Q: What is the target, and where does the binder sit?

A: The target is an SH3 domain-containing protein from Enterobacterales. The site spans strands bearing aromatic and aliphatic side chains, bordered by a helix and polar loops.

Q: I have the target and a 77-residue minibinder to start from.

Target: MIKKLLVLTLLFSSHVVANTDCRAIDEKAQEKATRFDSTDNGYTVTGKERSYFYTAPNEDCIKKQVFIIPGDKVNAYLDYNEYYYVMYFKKDGQQVEGWIKQEQLKPNDTGVAPK

Starting binder: SKEAEERIIAEIRALTKELLAQGKSAQEVTFLVMLYVDKKGDFPGRVYIRVMRLLVRMLDAHQEENKARKAAGLPPQ

Predicted starting complex, target first:
């Protein structure tokens, strides 16, 4: 009957792949993120692998072409969901900003501010 | 508030321009600007990100201007 068809349709619809809305995730993160003290926000990329930038603090939101490497230094400004929003100063004088996984960073006892 | 947000963005644009004119490095400008935002109020993270993106644009433009000045035999700003 009609109710049985509706139940089958809903079950079939639940198999549709949900796409990650990175823009919405980033907007939520920007509102909820915790701020850093700029005198103690220096981090160094740790480990042996590339550290990619993300457009939002979510695994699906990786920028595969934008990364830094172990030993590179960043300044963190926001903390959300095990990501830091950071600024990276390139050697050529250009800057990059975005989300990086916290697990790939360790404090280096510095900040942008003179102590 | 949205009005306070637009006011701080306008202030940051002016502050960044002034600090660059003083010959400060990208790191110094970033430090002073972000400190200014911290002191002006309890702004949400989106304001910080908006400021950082504005800084990147202004720092990049300043670097390009100095490249052009050097090519023309002029001192940097």
């Amino acid at each position: 009957m009609i109710k049985k068809l509706l139940v089958l349709t809903l079950l079939f619809s639940s198999h549709v792949v949900a796409n990650t809305d990175c823009r919405a995730i980033d907007e939520k993160a920007q509102e909820k993120a915790t701020r850093f003290d700029s005198t103690d926000n220096g981090y160094t990329v740790t480990g042996k692998e590339r550290s990619y930038f993300y457009t939002a603090p979510n695994e699906d939101c990786i920028k595969k072409q934008v990364f830094i490497i172990p030993g590179d230094k960043v300044n963190a400004y926001l903390d959300y969901n095990e990501y830091y929003y950071v600024m990276y100063f390139k050697k050529d004088g250009q800057q990059v900003e975005g989300w990086i996984k916290q697990e790939q960073l360790k404090p280096n006892d510095t900040g942008v501010a003179p102590k | 508030s949205k009005e306070a947000e637009e006011r701080i963005i306008a202030e940051i644009r002016a502050l960044t321009k002034e600090l660059l004119a003083q010959g400060k490095s990208a790191q110094e400008v970033t430090f002073l600007v972000m400190l200014y935002v911290d002191k002006k109020g309890d702004f949400p993270g989106r304001v910080y990100i908006r400021v950082m993106r504005l800084l990147v644009r202004m720092l990049d433009a300043h670097q390009e201007e100095n490249k052009a000045r050097k090519a023309a035999g002029l001192p940097p700003q």

What kind of evidence is there for each edit?

A: All structures and outcomes here are computed predictions about the interface, not measurements. Each candidate edits the incumbent, the best design so far, and is compared with it.

Q: R53K changes a binder helix 3 arginine that hydrogen-bonds to target Y85 and forms a salt bridge with target E97. Is binding lost?

A: No, the prediction is a gain, and R53K enters the incumbent. Lysine keeps the salt bridge without the hydrogen bond. Meanwhile, the binder's G41 backbone bonds to target R35, and binder Y48 meets target L78. The smaller charged group may let the helix settle better.

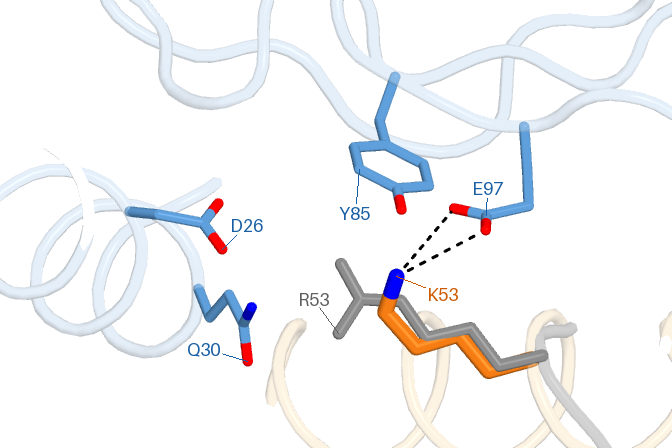
R53K, with the old side chain gray, the new one orange, and target D26, Q30, Y85 and E97 blue. These views use one predicted model apiece and draw its polar contacts as dashes; the description keeps to bonds found in a majority of the models.

Q: Binder Y48, in helix 3, now rests against target R35 and L78. Should I prioritize Y48I when choosing binders to make?

A: Yes, predicted binding rises, and the edit carries forward. Isoleucine touches the same partners, while binder D38 gains a salt bridge with target R35 and binder V56 reaches target E97. A compact hydrophobic group may cover this patch while leaving the arginine freer to pair.

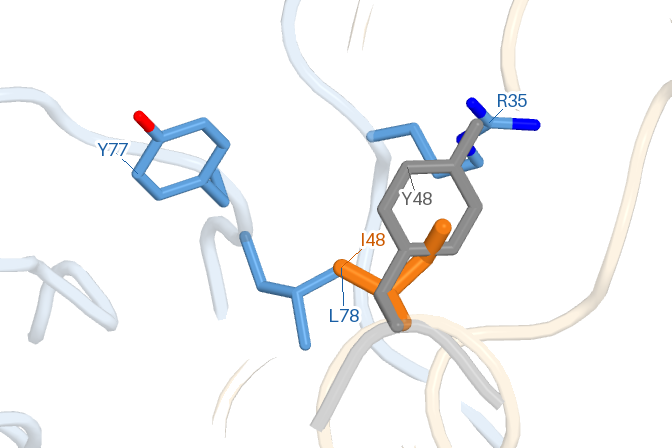
Y48I beside target R35, Y77 and L78.

Q: Next door, binder I49 lies against target Q30, L78 and Y85. Does I49W reduce affinity?

A: Yes, modelled affinity decreases, so the incumbent stands. Tryptophan hydrogen-bonds to target D26 but leaves Y85, and the backbone bond between binder G45 and target Q30 disappears. Contacts also shift farther along helix 3, suggesting that the large ring displaces it.

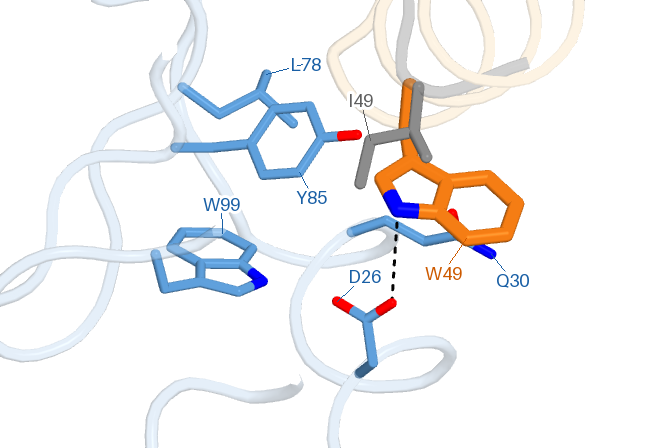
I49W among target D26, Q30, L78, Y85 and W99.

Q: In helix 2, binder A26 touches target F89. Is binding lost with A26W?

A: Yes, predicted binding declines sharply, and alanine stays. Tryptophan lies against target G93 and Q95 instead of F89, and binder V56 loses target E97. There is probably too little room beside F89 for such bulk.

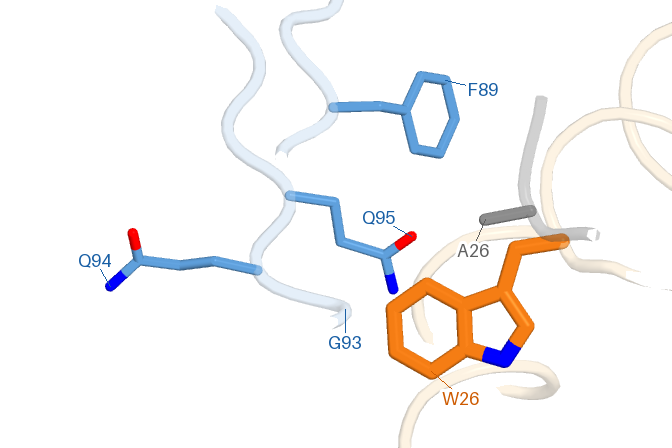
A26W with target F89, G93, Q94 and Q95.

Q: Binder D60, in helix 3, only grazes target G93, Q94 and Q95. Does D60N deserve priority?

A: Not particularly; computed binding is about the same, so aspartate remains. Asparagine hydrogen-bonds to target Q94 and Q95, and binder E64 also bonds to Q94. These bonds may only repay the cost of taking polar groups away from water.

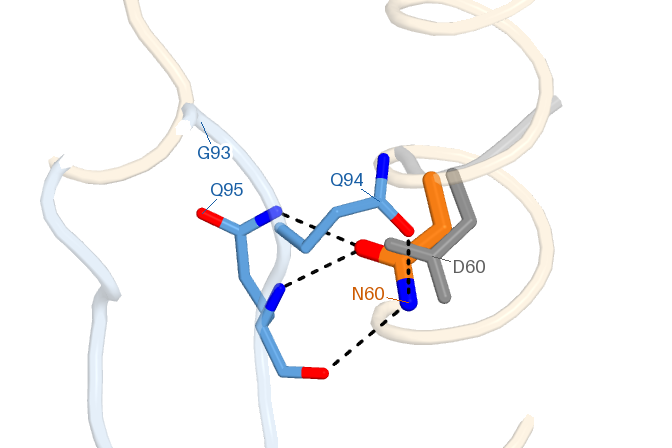
D60N near target G93, Q94 and Q95.

Q: A turn along, binder Q63 hydrogen-bonds to the target's D92 backbone and touches its G93. Does Q63H lower affinity?

A: No, affinity is predicted to increase, making this candidate the incumbent. Histidine keeps both contacts, while binder D60 settles against target Q94 and binder E64 hydrogen-bonds to it. Better seating is possible, but that E64 bond also appears with D60N, so the contacts do not fully explain the gain.

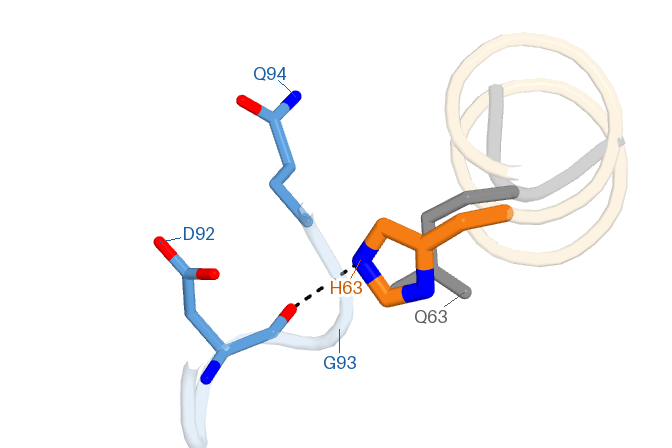
Q63H beside target D92, G93 and Q94.

Q: Binder D38, in helix 2, pairs with target R35 and hydrogen-bonds to target S38, but sits near the like charge of target D37. Should I prioritize D38L?

A: No, expected binding falls, and the edit is dropped. Leucine touches R35 and S38, and its backbone bonds to R35. Losing the salt bridge and the bonds to S38 apparently outweighs any relief from repulsion.

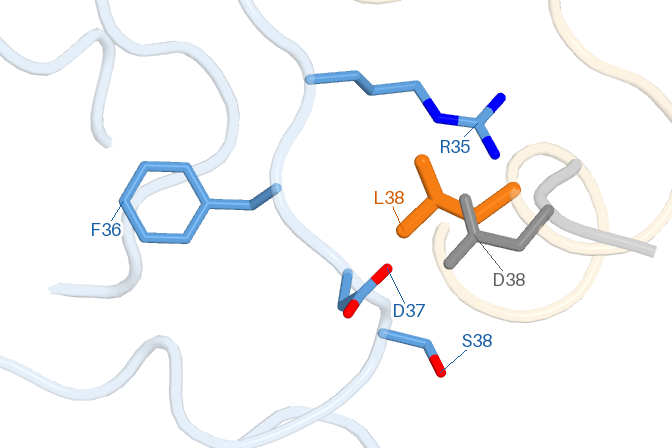
D38L with target R35, F36, D37 and S38.

Q: Binder I48 leans on target R35 and L78. Does I48D weaken affinity?

A: Yes, computed affinity drops, so isoleucine stays. Aspartate keeps both contacts and adds a salt bridge to R35, but binder K53 and V56 lose close contact with target E97, as does V56 with target Q95. Placing a charge against leucine probably costs more than the bridge returns.

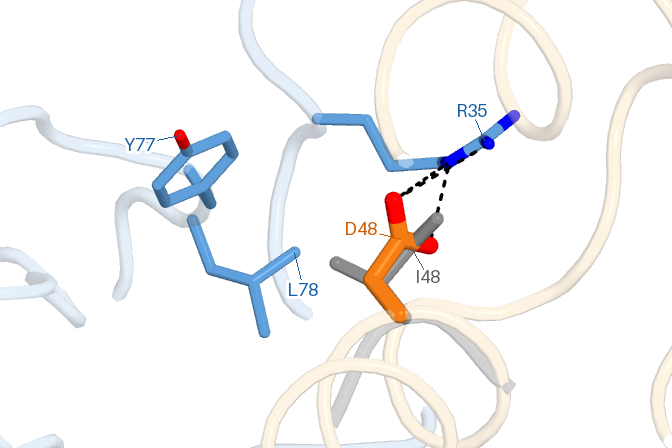
I48D beside target R35, Y77 and L78.

Q: Binder T30, in helix 2, sits against target F89. Does T30E cost binding?

A: Yes, binding declines in the prediction, and threonine is retained. Glutamate hydrogen-bonds to target N75 and Y77 and touches Y77, M87, F89 and V112. However, binder F31 loses target T39, and binder D38 loses its bond to the target's S38 backbone. A long, charged side chain may suit this largely hydrophobic patch poorly.

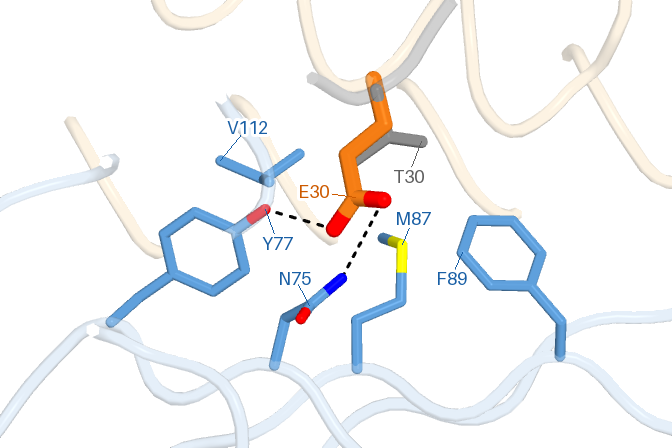
T30E among target N75, Y77, M87, F89 and V112.

Q: Returning to binder A26, against target F89, is A26M worth prioritizing?

A: No, predicted binding falls, so the incumbent holds. Methionine keeps F89 and reaches target G93. No lost contact explains the decline, but crowding would fit both edits here, with flexible methionine penalized less than bulky tryptophan.

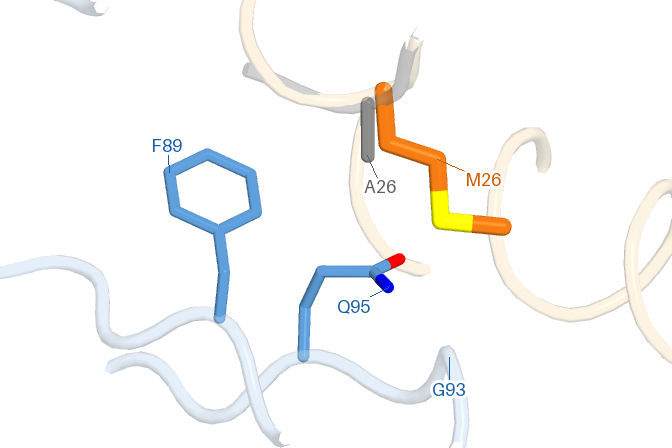
A26M with target F89, G93 and Q95.

Q: Binder D60 now touches target Q94 and hydrogen-bonds to the side chain and backbone of target Q95. Does D60F reduce affinity?

A: Yes, modelled affinity decreases greatly, and aspartate stays. Phenylalanine still touches Q94, but the Q95 bonds vanish, along with binder E64's bond to Q94. Since asparagine is tolerated, this position probably needs a small hydrogen-bonding group more than a charge.

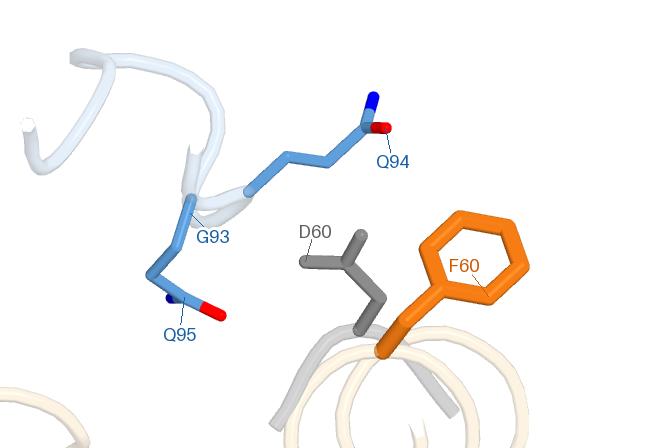
D60F near target G93, Q94 and Q95.

Q: Binder F31, in helix 2, contacts target T39 and A113. Is binding lost with F31Y?

A: No, it is predicted to be preserved, leaving the incumbent unchanged. Tyrosine keeps T39 but not A113, and its hydroxyl gains no target hydrogen bond. Either ring seems adequate here.

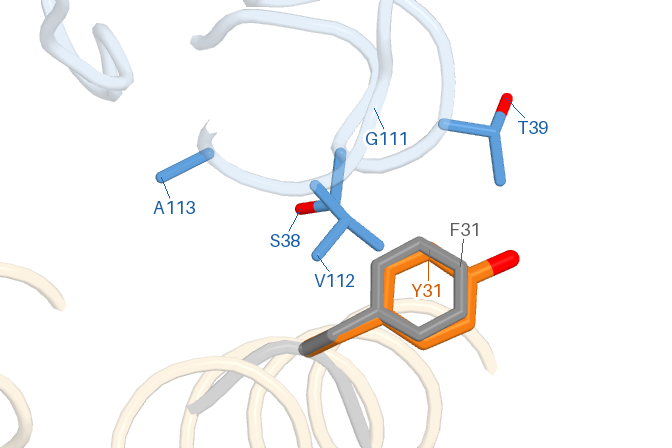
F31Y with target S38, T39, V112 and A113.

Q: I49A trims the binder side chain touching target Q30, L78 and Y85. Should I favor it?

A: There is no particular reason to; expected binding is essentially unchanged, and isoleucine remains. Alanine keeps Q30 and Y85 but misses L78. Binder G45 loses its backbone bond to Q30, while binder R46 moves against target E31. That bond also disappears with I49W, so excess bulk is a likelier explanation for the tryptophan result than the bond alone.

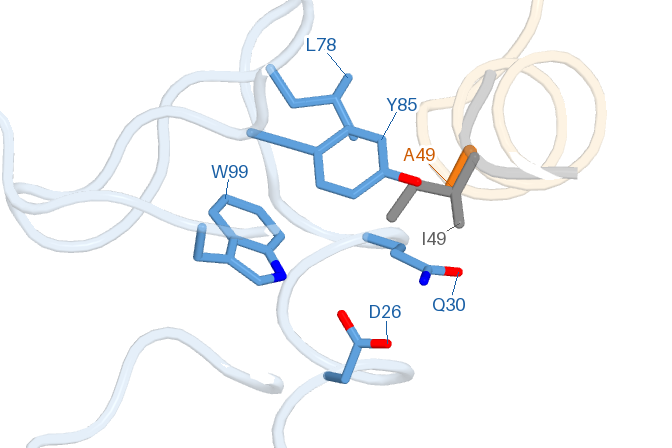
I49A among target D26, Q30, L78, Y85 and W99.

Q: Early in helix 3, binder R46 has a backbone bond with target Q30 and a salt bridge with target E31. Does R46H diminish affinity?

A: No, predicted affinity seems steady, and the incumbent keeps arginine. Histidine gives up the bridge, retains the backbone bond and rests against Q30. Either the bridge contributes little or the new contact compensates.

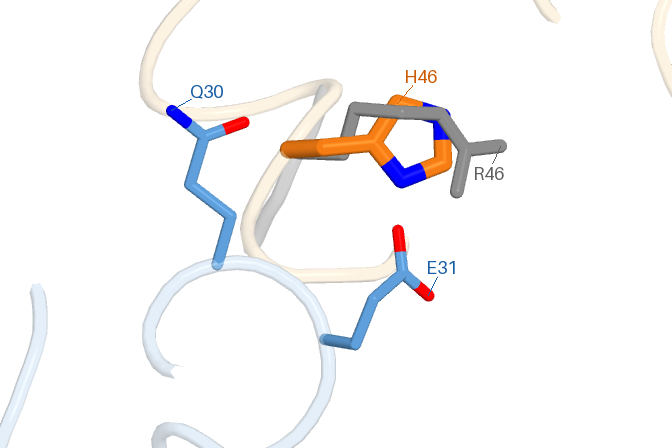
R46H beside target Q30 and E31.

Q: Binder K17, in helix 1, has no lasting contact with the target. Does binding suffer with K17E?

A: No, computed binding holds about level, and the edit is not adopted. Glutamate finds no stable partner either, so the charge reversal is probably too remote to matter.

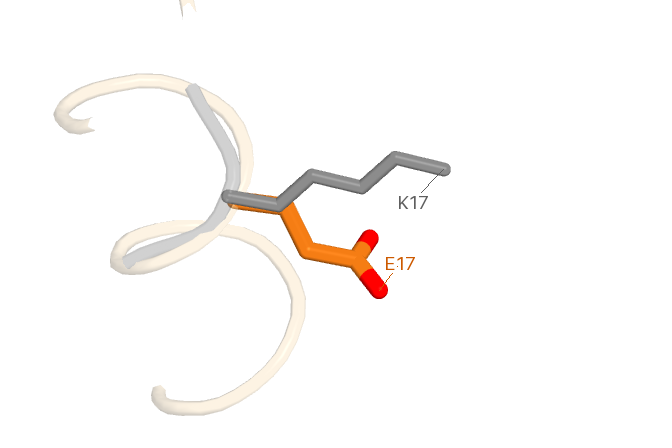
K17E, with no target residue close enough to be drawn.

Q: Binder H63 bonds to the target's D92 backbone and lies against its G93. Should H63T move up my list?

A: Not especially; predicted binding is much the same, so histidine stays. Threonine still touches G93 and bonds to its backbone instead. This stretch seems to accept different hydrogen-bonding partners, though the contacts leave unclear why glutamine does less well.

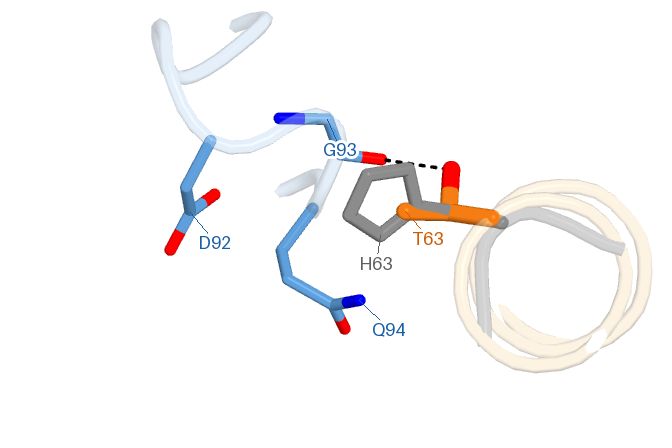
H63T beside target D92, G93 and Q94.

Q: Which candidate is best overall?

A: It is Y48I/R53K/Q63H, which is predicted to bind far better than the start and has a confidently modelled interface.

Its sequence: SKEAEERIIAEIRALTKELLAQGKSAQEVTFLVMLYVDKKGDFPGRVIIRVMKLLVRMLDAHHEENKARKAAGLPPQ

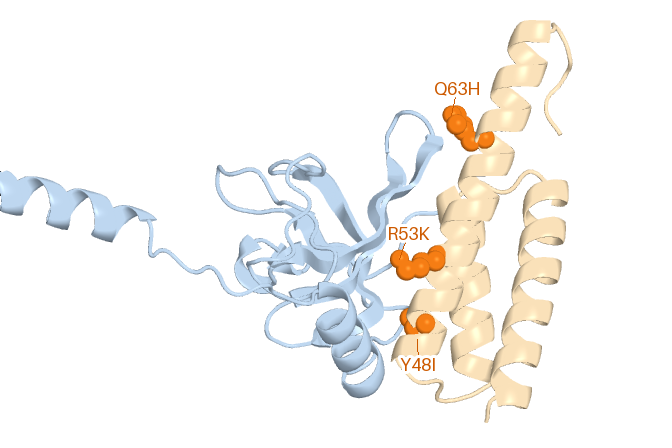
The whole final complex, with the target pale blue, the binder pale orange and the Y48I/R53K/Q63H side chains as orange spheres.

Q: What does this target want from a binder?

A: The predictions favor helices 2 and 3 covering a hydrophobic center, with polar contacts around it. Against target F89, they prefer small binder residues, A26 and T30. Binder M34, M52 and V56 together cover target Y77, Y85 and M87, though no edit tests them. Binder position 48 does best with a compact hydrophobic side chain, while 49 accepts isoleucine or alanine, and 31 phenylalanine or tyrosine.

Around that center, they favor binder D38 by target R35 and S38, and binder K53 opposite target E97. Along target D92 to Q95, they favor modest hydrogen-bonding side chains on the binder: aspartate or asparagine at 60, and histidine or threonine at 63.

They argue against enlarging binder position 26, putting tryptophan at 49, adding negative charge at 30 or 48, and making 38 or 60 hydrophobic. An extra hydrogen bond or salt bridge is not by itself a reason to expect tighter binding; the side chain's size and polarity must also suit its surroundings.